# Mutating a minibinder against Shg1

The surface that the binder covered on Shg1, a subunit of the Schizosaccharomyces Set1C complex, was long and almost entirely helical. Phenylalanines, leucines, valines and methionines ran along it, interspersed with lysines and arginines. The binder, 71 residues in three helices, laid its long second helix across this surface, with the other two making contact near either end.

Target sequence: MESNKTVNVDELVTRFKREGHFDRLRKFVLETFKEKESEGFAEQIRTIAEMELDKDPSLKLKDHFRTAPLIAGAVDRTSLYENTMENIKNNILSKEELKLNVQEVMKELCYRETEGHRQS

Starting binder: MSSSLSSSELDKLLSPEERAKTKKAYEEAMKLLIKYAPQLQKVLPKGILKVVVDGEPEEAIEEAYAKAAKL

Backbone model:
Amino acid sequence: MESNKTVNVDELVTRFKREGHFDRLRKFVLETFKEKESEGFAEQIRTIAEMELDKDPSLKLKDHFRTAPLIAGAVDRTSLYENTMENIKNNILSKEELKLNVQEVMKELCYRETEGHRQS
Amino acid sequence: MSSSLSSSELDKLLSPEERAKTKKAYEEAMKLLIKYAPQLQKVLPKGILKVVVDGEPEEAIEEAYAKAAKL
């Protein structure tokens, strides 16, 4: 059965994660976001928080346990997280350097898996 | 990396079926990376709100990034 000798996609993805490639790339995405997007992201949350405090100044008098969830809910009602997702996709995950690295890793994993079968 | 083979050299050594499977595996990996971004929403806003609402030092934001790195 020739299909039993070929690498399947799920095995490649599992190896990608098991060998630490996913973790390395995940951290690269995070560090790139921190470097290029984080300041704007934080400023938008700060703006939303300030707007909520302006709408209801009594929130300044409440303990932080009560105030933080209200402000988090206000952020959820905006498009901020959706826009941030699009920015990560369009500005970080679209980078040719990252895409080429993932492609190369997958080809290397595939070759190593089939190399053992070819040599047997 | 013990292999010295480039991506173009690997293409020559892989069958068309193997190249198609690596392309599909690439697409799945990119989907996993895209799905990771929503998990940042669980950690980074908390650190930012500690600074903005609680008056904590900016290190609370750095701690949120450190937590995100462990997700």
């Amino acid at each position: 059965m020739e299909s039993n000798k070929t690498v399947n996609v799920d095995e490649l993805v599992t190896r990608f994660k098991r060998e630490g490639h996913f973790d390395r790339l995940r951290k690269f995405v995070l560090e790139t976001f921190k470097e290029k997007e984080s300041e704007g992201f934080a400023e938008q949350i700060r703006t939303i928080a300030e707007m909520e405090l302006d709408k209801d100044p009594s929130l300044k008098l409440k303990d932080h346990f009560r105030t933080a969830p209200l402000i988090a809910g206000a952020v959820d009602r905006t498009s901020l997280y959706e826009n941030t997702m699009e920015n990560i996709k369009n500005n970080i995950l679209s980078k040719e350097e990252l895409k080429l690295n993932v492609q190369e890793v997958m080809k290397e994993l595939c070759y190593r898996e089939t190399e053992g079968h070819r040599q047997s | 990396m013990s292999s010295s083979l480039s991506s173009s050299e690997l293409d020559k050594l892989l069958s068309p079926e193997e190249r198609a499977k690596t392309k599909k595996a690439y697409e799945e990996a990119m989907k996993l990376l895209i799905k990771y971004a929503p998990q940042l929403q669980k950690v980074l806003p908390k650190g930012i709100l500690k600074v903005v609402v609680d008056g904590e030092p900016e290190e609370a934001i750095e701690e949120a990034y450190a937590k995100a790195a462990k997700l």

All structures and binding outcomes here came from computer prediction, with nothing measured at the bench. Each mutant was built from, and compared with, the incumbent, the best design up to that point. Mutated residues always belong to the binder, and the residues they touch belong to the target.

## Leu40Met/Gln41Ile

These neighbors sat in the second helix, Leu40 against the target's Leu30 and Gln41 against its Tyr81. For this binder, Leu40Met/Gln41Ile was predicted to help binding, and the mutant became the incumbent.

Met40 kept Leu30 and added Phe33, while Ile41 touched Phe33, Tyr81 and Thr84. A flexible methionine and a nonpolar replacement for glutamine probably suited this aromatic patch, although neither could be credited alone. The backbone of binder Ala68 lost its hydrogen bond to target Arg26.

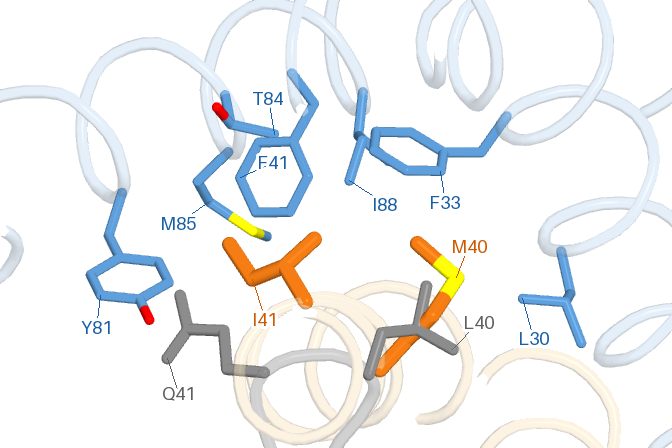
Leu40Met/Gln41Ile near target Leu30, Phe33, Tyr81 and Thr84, with old side chains gray, new ones orange and target residues blue. Throughout, dashed lines are the polar contacts of just the one model drawn; a bond that most other predictions lack is treated as absent in the text.

## Ala25Val/Tyr26Trp

Earlier in that helix, Ala25 touched the target's Leu12 and Met106, and Tyr26 lay against Lys99, Val102 and Gln103. The predicted outcome of Ala25Val/Tyr26Trp for engagement of the target was essentially no change, so the incumbent stayed.

Val25 met Val13, Phe16 and Met106, and Trp26 exchanged Gln103 for Leu98. Meanwhile, the binder's first helix lost some contacts. The extra bulk seemed to redistribute packing without improving it.

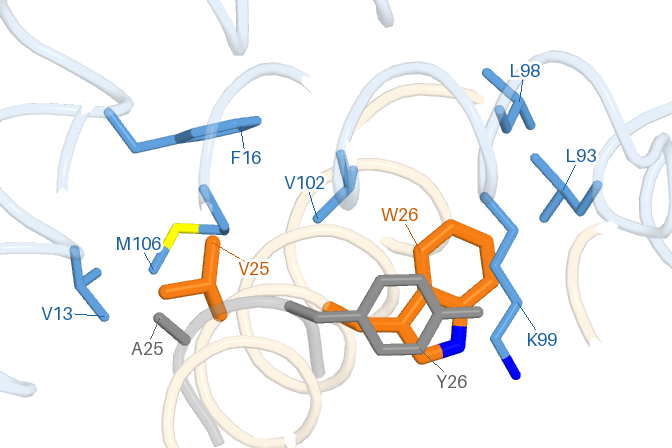
Ala25Val/Tyr26Trp among target residues including Val13, Phe16, Leu98, Val102 and Met106.

## Ala37Val

Ala37, midway along the second helix, rested on the target's Met85 and Ile88. With Ala37Val, the binder's predicted affinity held steady, and the mutation was not kept.

Valine touched the same partners. Nearby, binder Ile41 picked up Met85 and Ile88 but let go of Phe33, perhaps an even trade.

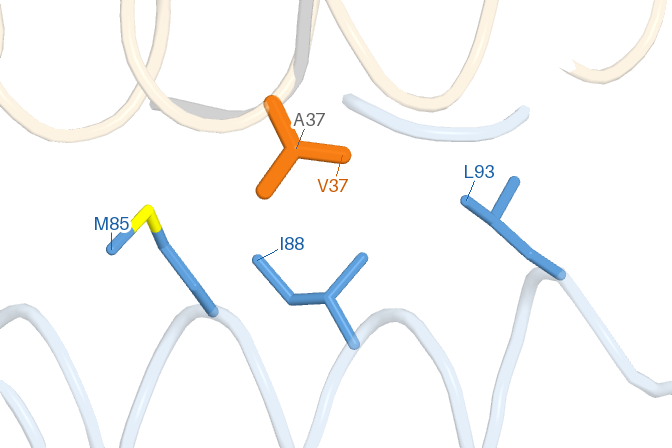
Ala37Val beside target Met85, Ile88 and Leu93.

## Ala68Ser

Near the end of the third helix, Ala68 touched the target's Leu30. When Ala68Ser was modeled, the complex was largely unaffected, and the incumbent stood.

Serine still reached Leu30, while contacts along the second helix shifted both ways. Its hydroxyl found no hydrogen-bond partner on the target, which may explain why it added nothing.

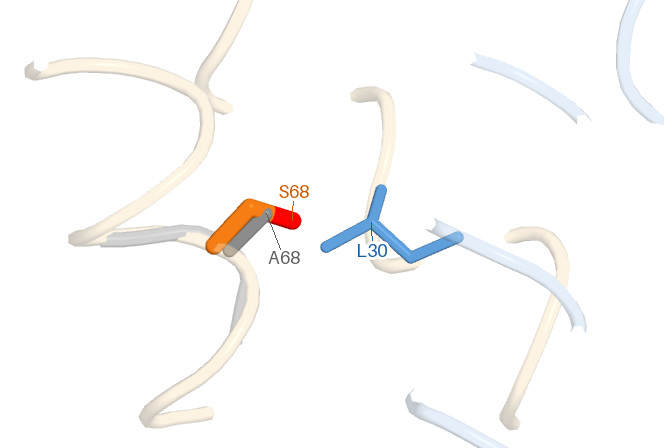
Ala68Ser next to target Leu30.

## Leu14Ile

Leu14, in the loop after the first helix, nestled against the target's Lys107, Cys110 and Tyr111. Introducing Leu14Ile gave no real shift in predicted binding, and leucine was retained.

Isoleucine, which branches closer to the backbone, missed Cys110 but held the other partners. That particular contact was apparently dispensable.

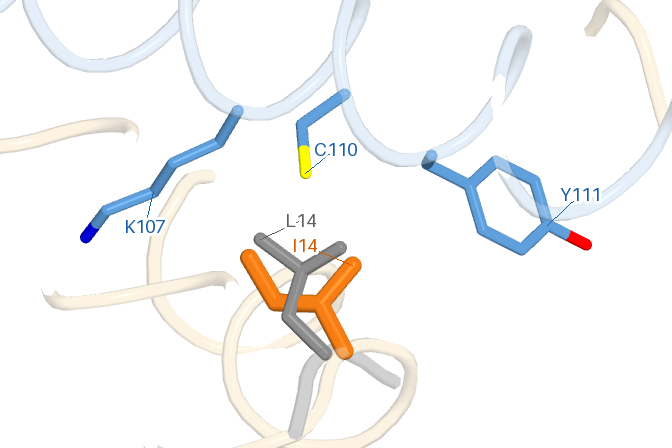
Leu14Ile with target Lys107, Cys110 and Tyr111.

## Ser3Glu

Ser3, in the binder's N-terminal tail, only grazed the target's Glu108. The modeled complex suggested that Ser3Glu, versus the incumbent, did not change binding, and it was set aside.

Glu3 had no consistent partner, so its charge probably faced solvent. A new hydrogen bond from the backbone of binder Leu13 to target Arg118 brought no evident benefit.

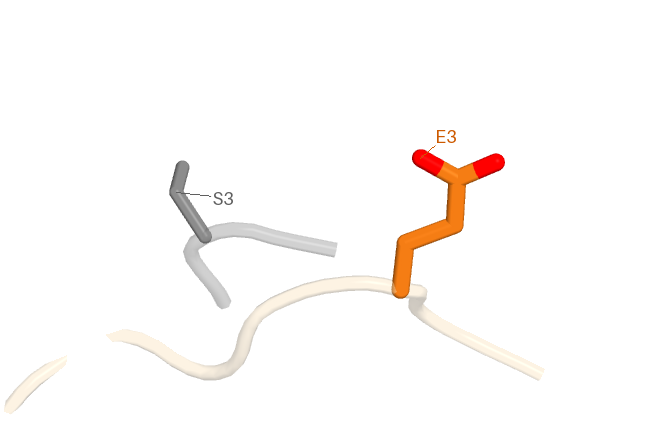
Ser3Glu, with the old binder laid onto the new pose and no target residue close enough to draw.

## Thr22Ser/Tyr65Phe

Thr22, in the second helix, touched the target's Met106, Lys107 and Cys110. Tyr65, in the third, lay against Leu30, Phe33, Lys34 and Ser38, hydrogen-bonding to the last. For this binder, Thr22Ser/Tyr65Phe was predicted to be binding-neutral, leaving the incumbent in place.

Ser22 lost Cys110, and Phe65 kept the packing without the hydrogen bond. The ring at position 65 therefore seemed more useful than its hydroxyl.

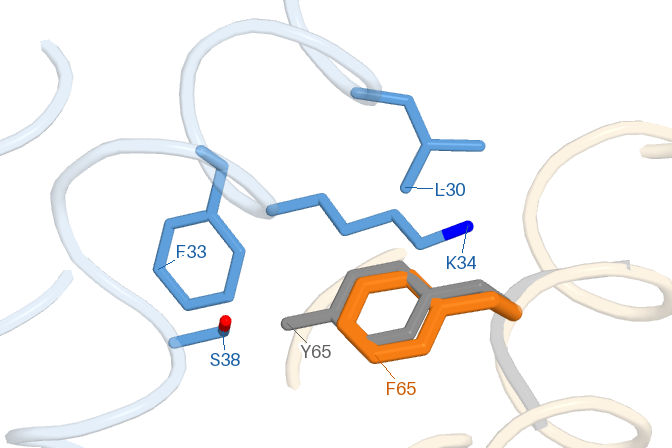
Tyr65Phe with target Leu30, Phe33, Lys34 and Ser38.

## Leu10Tyr/Tyr65Glu

Leu10, in the first helix, touched the target's Lys107, Glu108 and Tyr111, while Tyr65 occupied its site between Leu30 and Ser38. The computed outcome of Leu10Tyr/Tyr65Glu for engagement of the target was a loss, and the pair was dropped.

Tyr10 preserved leucine's contacts. Glu65 retained only Lys34, forming a salt bridge as binder Glu62 lost its own to that lysine. Giving up ring packing merely to relocate a salt bridge was the likelier cause, though the mutations were not separated.

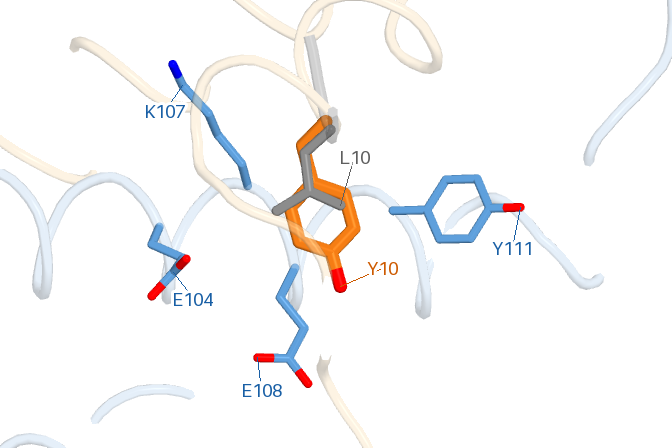
Leu10Tyr with target Glu104, Lys107, Glu108 and Tyr111.

## Leu13Asn/Tyr65Leu

Leu13 closed the first helix against the target's Tyr111, and Tyr65 again started against Leu30, Phe33, Lys34 and Ser38. With Leu13Asn/Tyr65Leu, predicted affinity fell, so the incumbent remained.

Asn13 still touched Tyr111, but Leu65 made no lasting contact, and the backbone of binder Ala69 lost its hydrogen bond to target Arg26. Hydrophobicity alone may not have replaced a long, flat ring, although the more polar Asn13 could also have contributed.

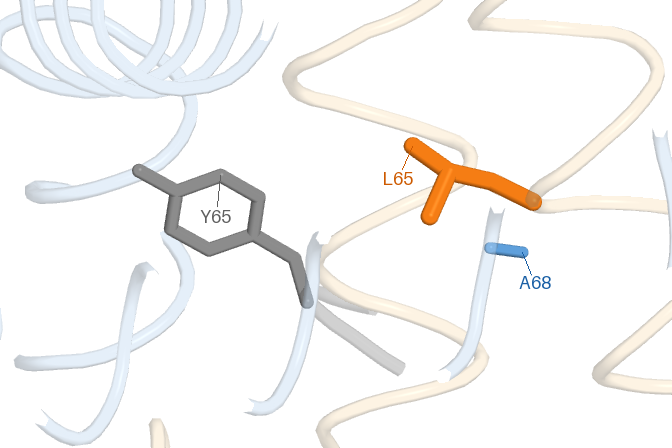
Tyr65Leu and target Ala68, with the old binder laid onto the new pose.

## Leu33Glu/Lys42Glu

In the second helix, Leu33 sat against the target's Phe22, Leu25 and Arg26, whereas Lys42 just brushed Tyr81. When Leu33Glu/Lys42Glu was modeled, the complex was strongly destabilized, and the mutant was discarded.

Glu33 kept those neighbors and added Val29 and Leu93, but touching more residues need not help: a carboxylate pays heavily for shedding water in a nonpolar pocket. That was the most plausible cause, though the charge reversal at position 42 was not tested alone. Glu42 had no stable partner, and binder Met40 and Ile41 both lost target Phe33.

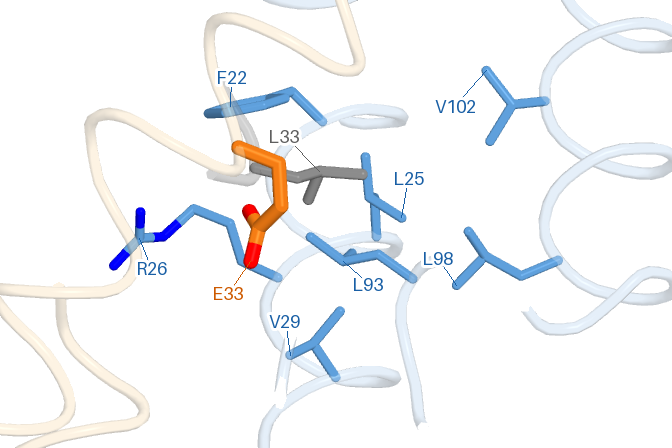
Leu33Glu among target residues including Phe22, Leu25, Arg26, Val29 and Leu93.

## Thr22Tyr/Ala68Trp

Both original side chains were small, with Thr22 against the target's Met106, Lys107 and Cys110, and Ala68 against Leu30. Introducing Thr22Tyr/Ala68Trp brought a decline in predicted binding, and neither mutation was carried forward.

The rings found no new partners, and binder Leu14, Glu18 and Glu28 lost contacts with Lys107, Cys110 and Val13, respectively, despite gains elsewhere. One or both rings may have wedged the surfaces apart.

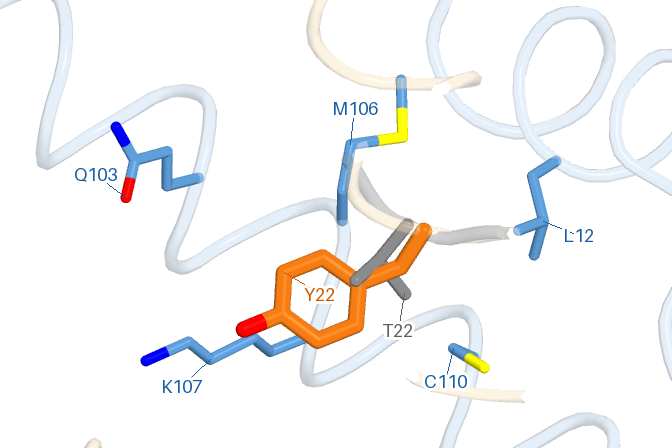
Thr22Tyr with target Leu12, Gln103, Met106, Lys107 and Cys110.

## Lys21Met

Lys21, early in the second helix, hydrogen-bonded to the backbone of the target's Val7 and leaned on Val9. The modeled complex suggested that Lys21Met left binding much as in the incumbent, which was retained.

Methionine gave up the hydrogen bond and lay along Val7, Asn8 and Val9. The added packing plausibly offset the lost polar interaction.

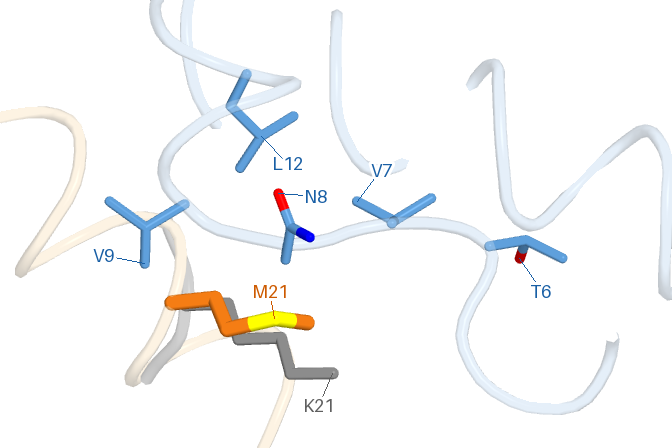
Lys21Met beside target Thr6, Val7, Asn8, Val9 and Leu12.

## Pro45Ala

Pro45 sat within the second helix, touching the target's Phe41, Ile45 and Tyr81. For this binder, Pro45Ala was predicted to help binding. It joined Leu40Met/Gln41Ile in the new incumbent.

Ala45 kept Phe41 and Tyr81 but not Ile45. One turn away, binder Ile41 gained Phe41, Met85 and Ile88, while it and binder Tyr65 lost Phe33. Proline lacks the amide hydrogen needed for regular helical bonding, so alanine may have let the helix settle better. Similar Ile41 contacts had appeared in mutants that did not improve, so they were not a full explanation.

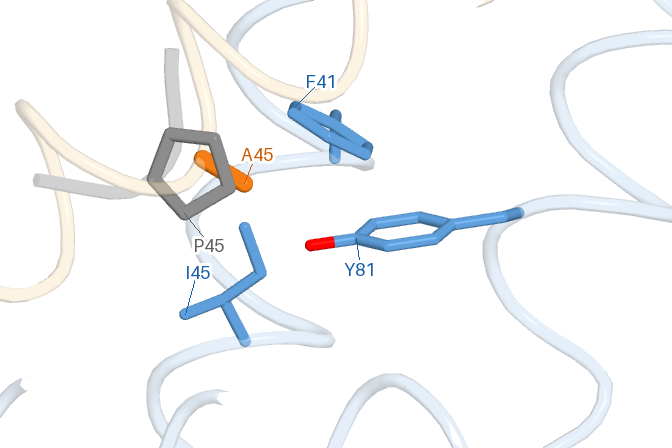
Pro45Ala with target Phe41, Ile45 and Tyr81.

## Glu28Phe

Glu28, in the second helix, touched the target's Val13. The predicted outcome of Glu28Phe for engagement of the target was no appreciable change, and glutamate stayed.

Phenylalanine also reached only Val13. This position probably lay on the rim, where a ring had little surface to bury.

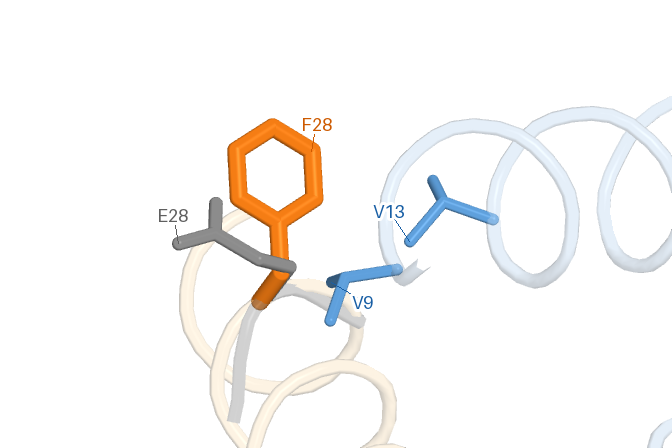
Glu28Phe near target Val9 and Val13.

## Thr22Ala/Tyr65Phe

In this incumbent, Thr22 still touched the target's Met106, Lys107 and Cys110, and Tyr65 touched Leu30 and Lys34. With Thr22Ala/Tyr65Phe, predicted affinity held steady, so the pair was not adopted.

Ala22 lost Cys110, as serine had, and Phe65 preserved tyrosine's partners. Neither hydroxyl appeared necessary.

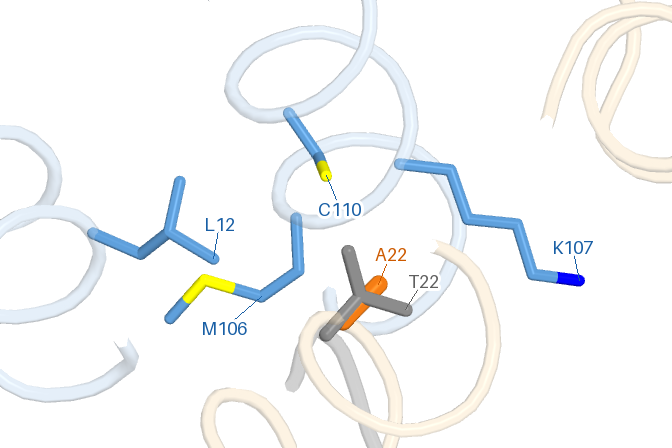
Thr22Ala with target Leu12, Met106, Lys107 and Cys110.

## Leu10Trp

Leu10 still lay against the target's Lys107, Glu108 and Tyr111. When Leu10Trp was modeled, the complex was essentially unaffected, and the incumbent held.

Tryptophan kept the same partners, while binder Leu14 lost Cys110. This tolerance of a large ring supported, without proving, the idea that Tyr65Glu had caused the decline of Leu10Tyr/Tyr65Glu.

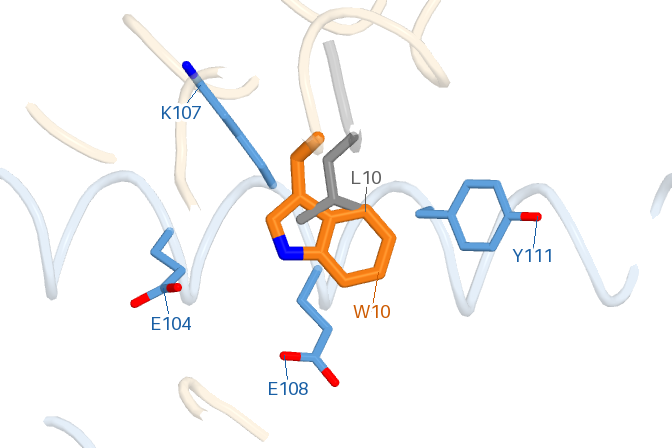
Leu10Trp with target Glu104, Lys107, Glu108 and Tyr111.

## What the predictions favored on this target

The best design carried Leu40Met/Gln41Ile/Pro45Ala. Its interface was modeled with confidence, and it was predicted to bind far better than the starting binder.

Final binder: MSSSLSSSELDKLLSPEERAKTKKAYEEAMKLLIKYAPQMIKVLAKGILKVVVDGEPEEAIEEAYAKAAKL

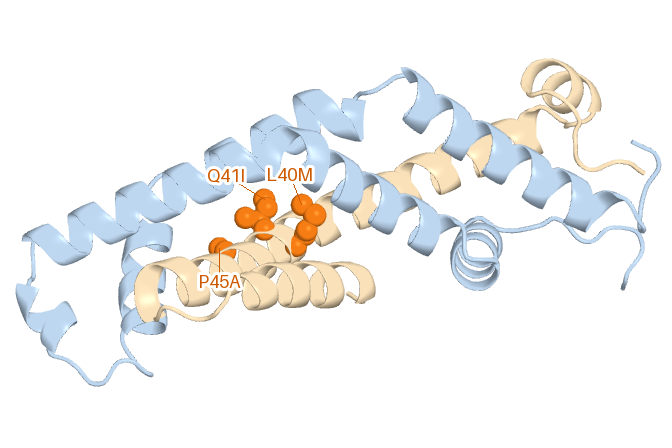
The final complex, with the target pale blue, the binder pale orange and side chains that differ from the start as orange spheres.

The predictions favored a largely nonpolar face on the second helix. The gains came from Met40 and Ile41 together, against the target's Leu30, Phe33, Phe41, Tyr81, Met85 and Ile88, and from alanine replacing proline at position 45. Leucine suited position 33, in the pocket lined by target Phe22, Leu25 and Leu93. Position 65 appeared to need an aromatic ring, tyrosine or phenylalanine, against target Leu30 and Lys34, and small side chains suited positions 22 and 68. Substitutions at binder positions 3, 14, 21, 28 and 37, and tryptophan at 10, were tolerated without predicted gain.

The features to avoid were inferred from paired mutations, so each carried some doubt: bulky rings at 22 and 68, loss of the ring at 65 and, above all, a buried charge at 33.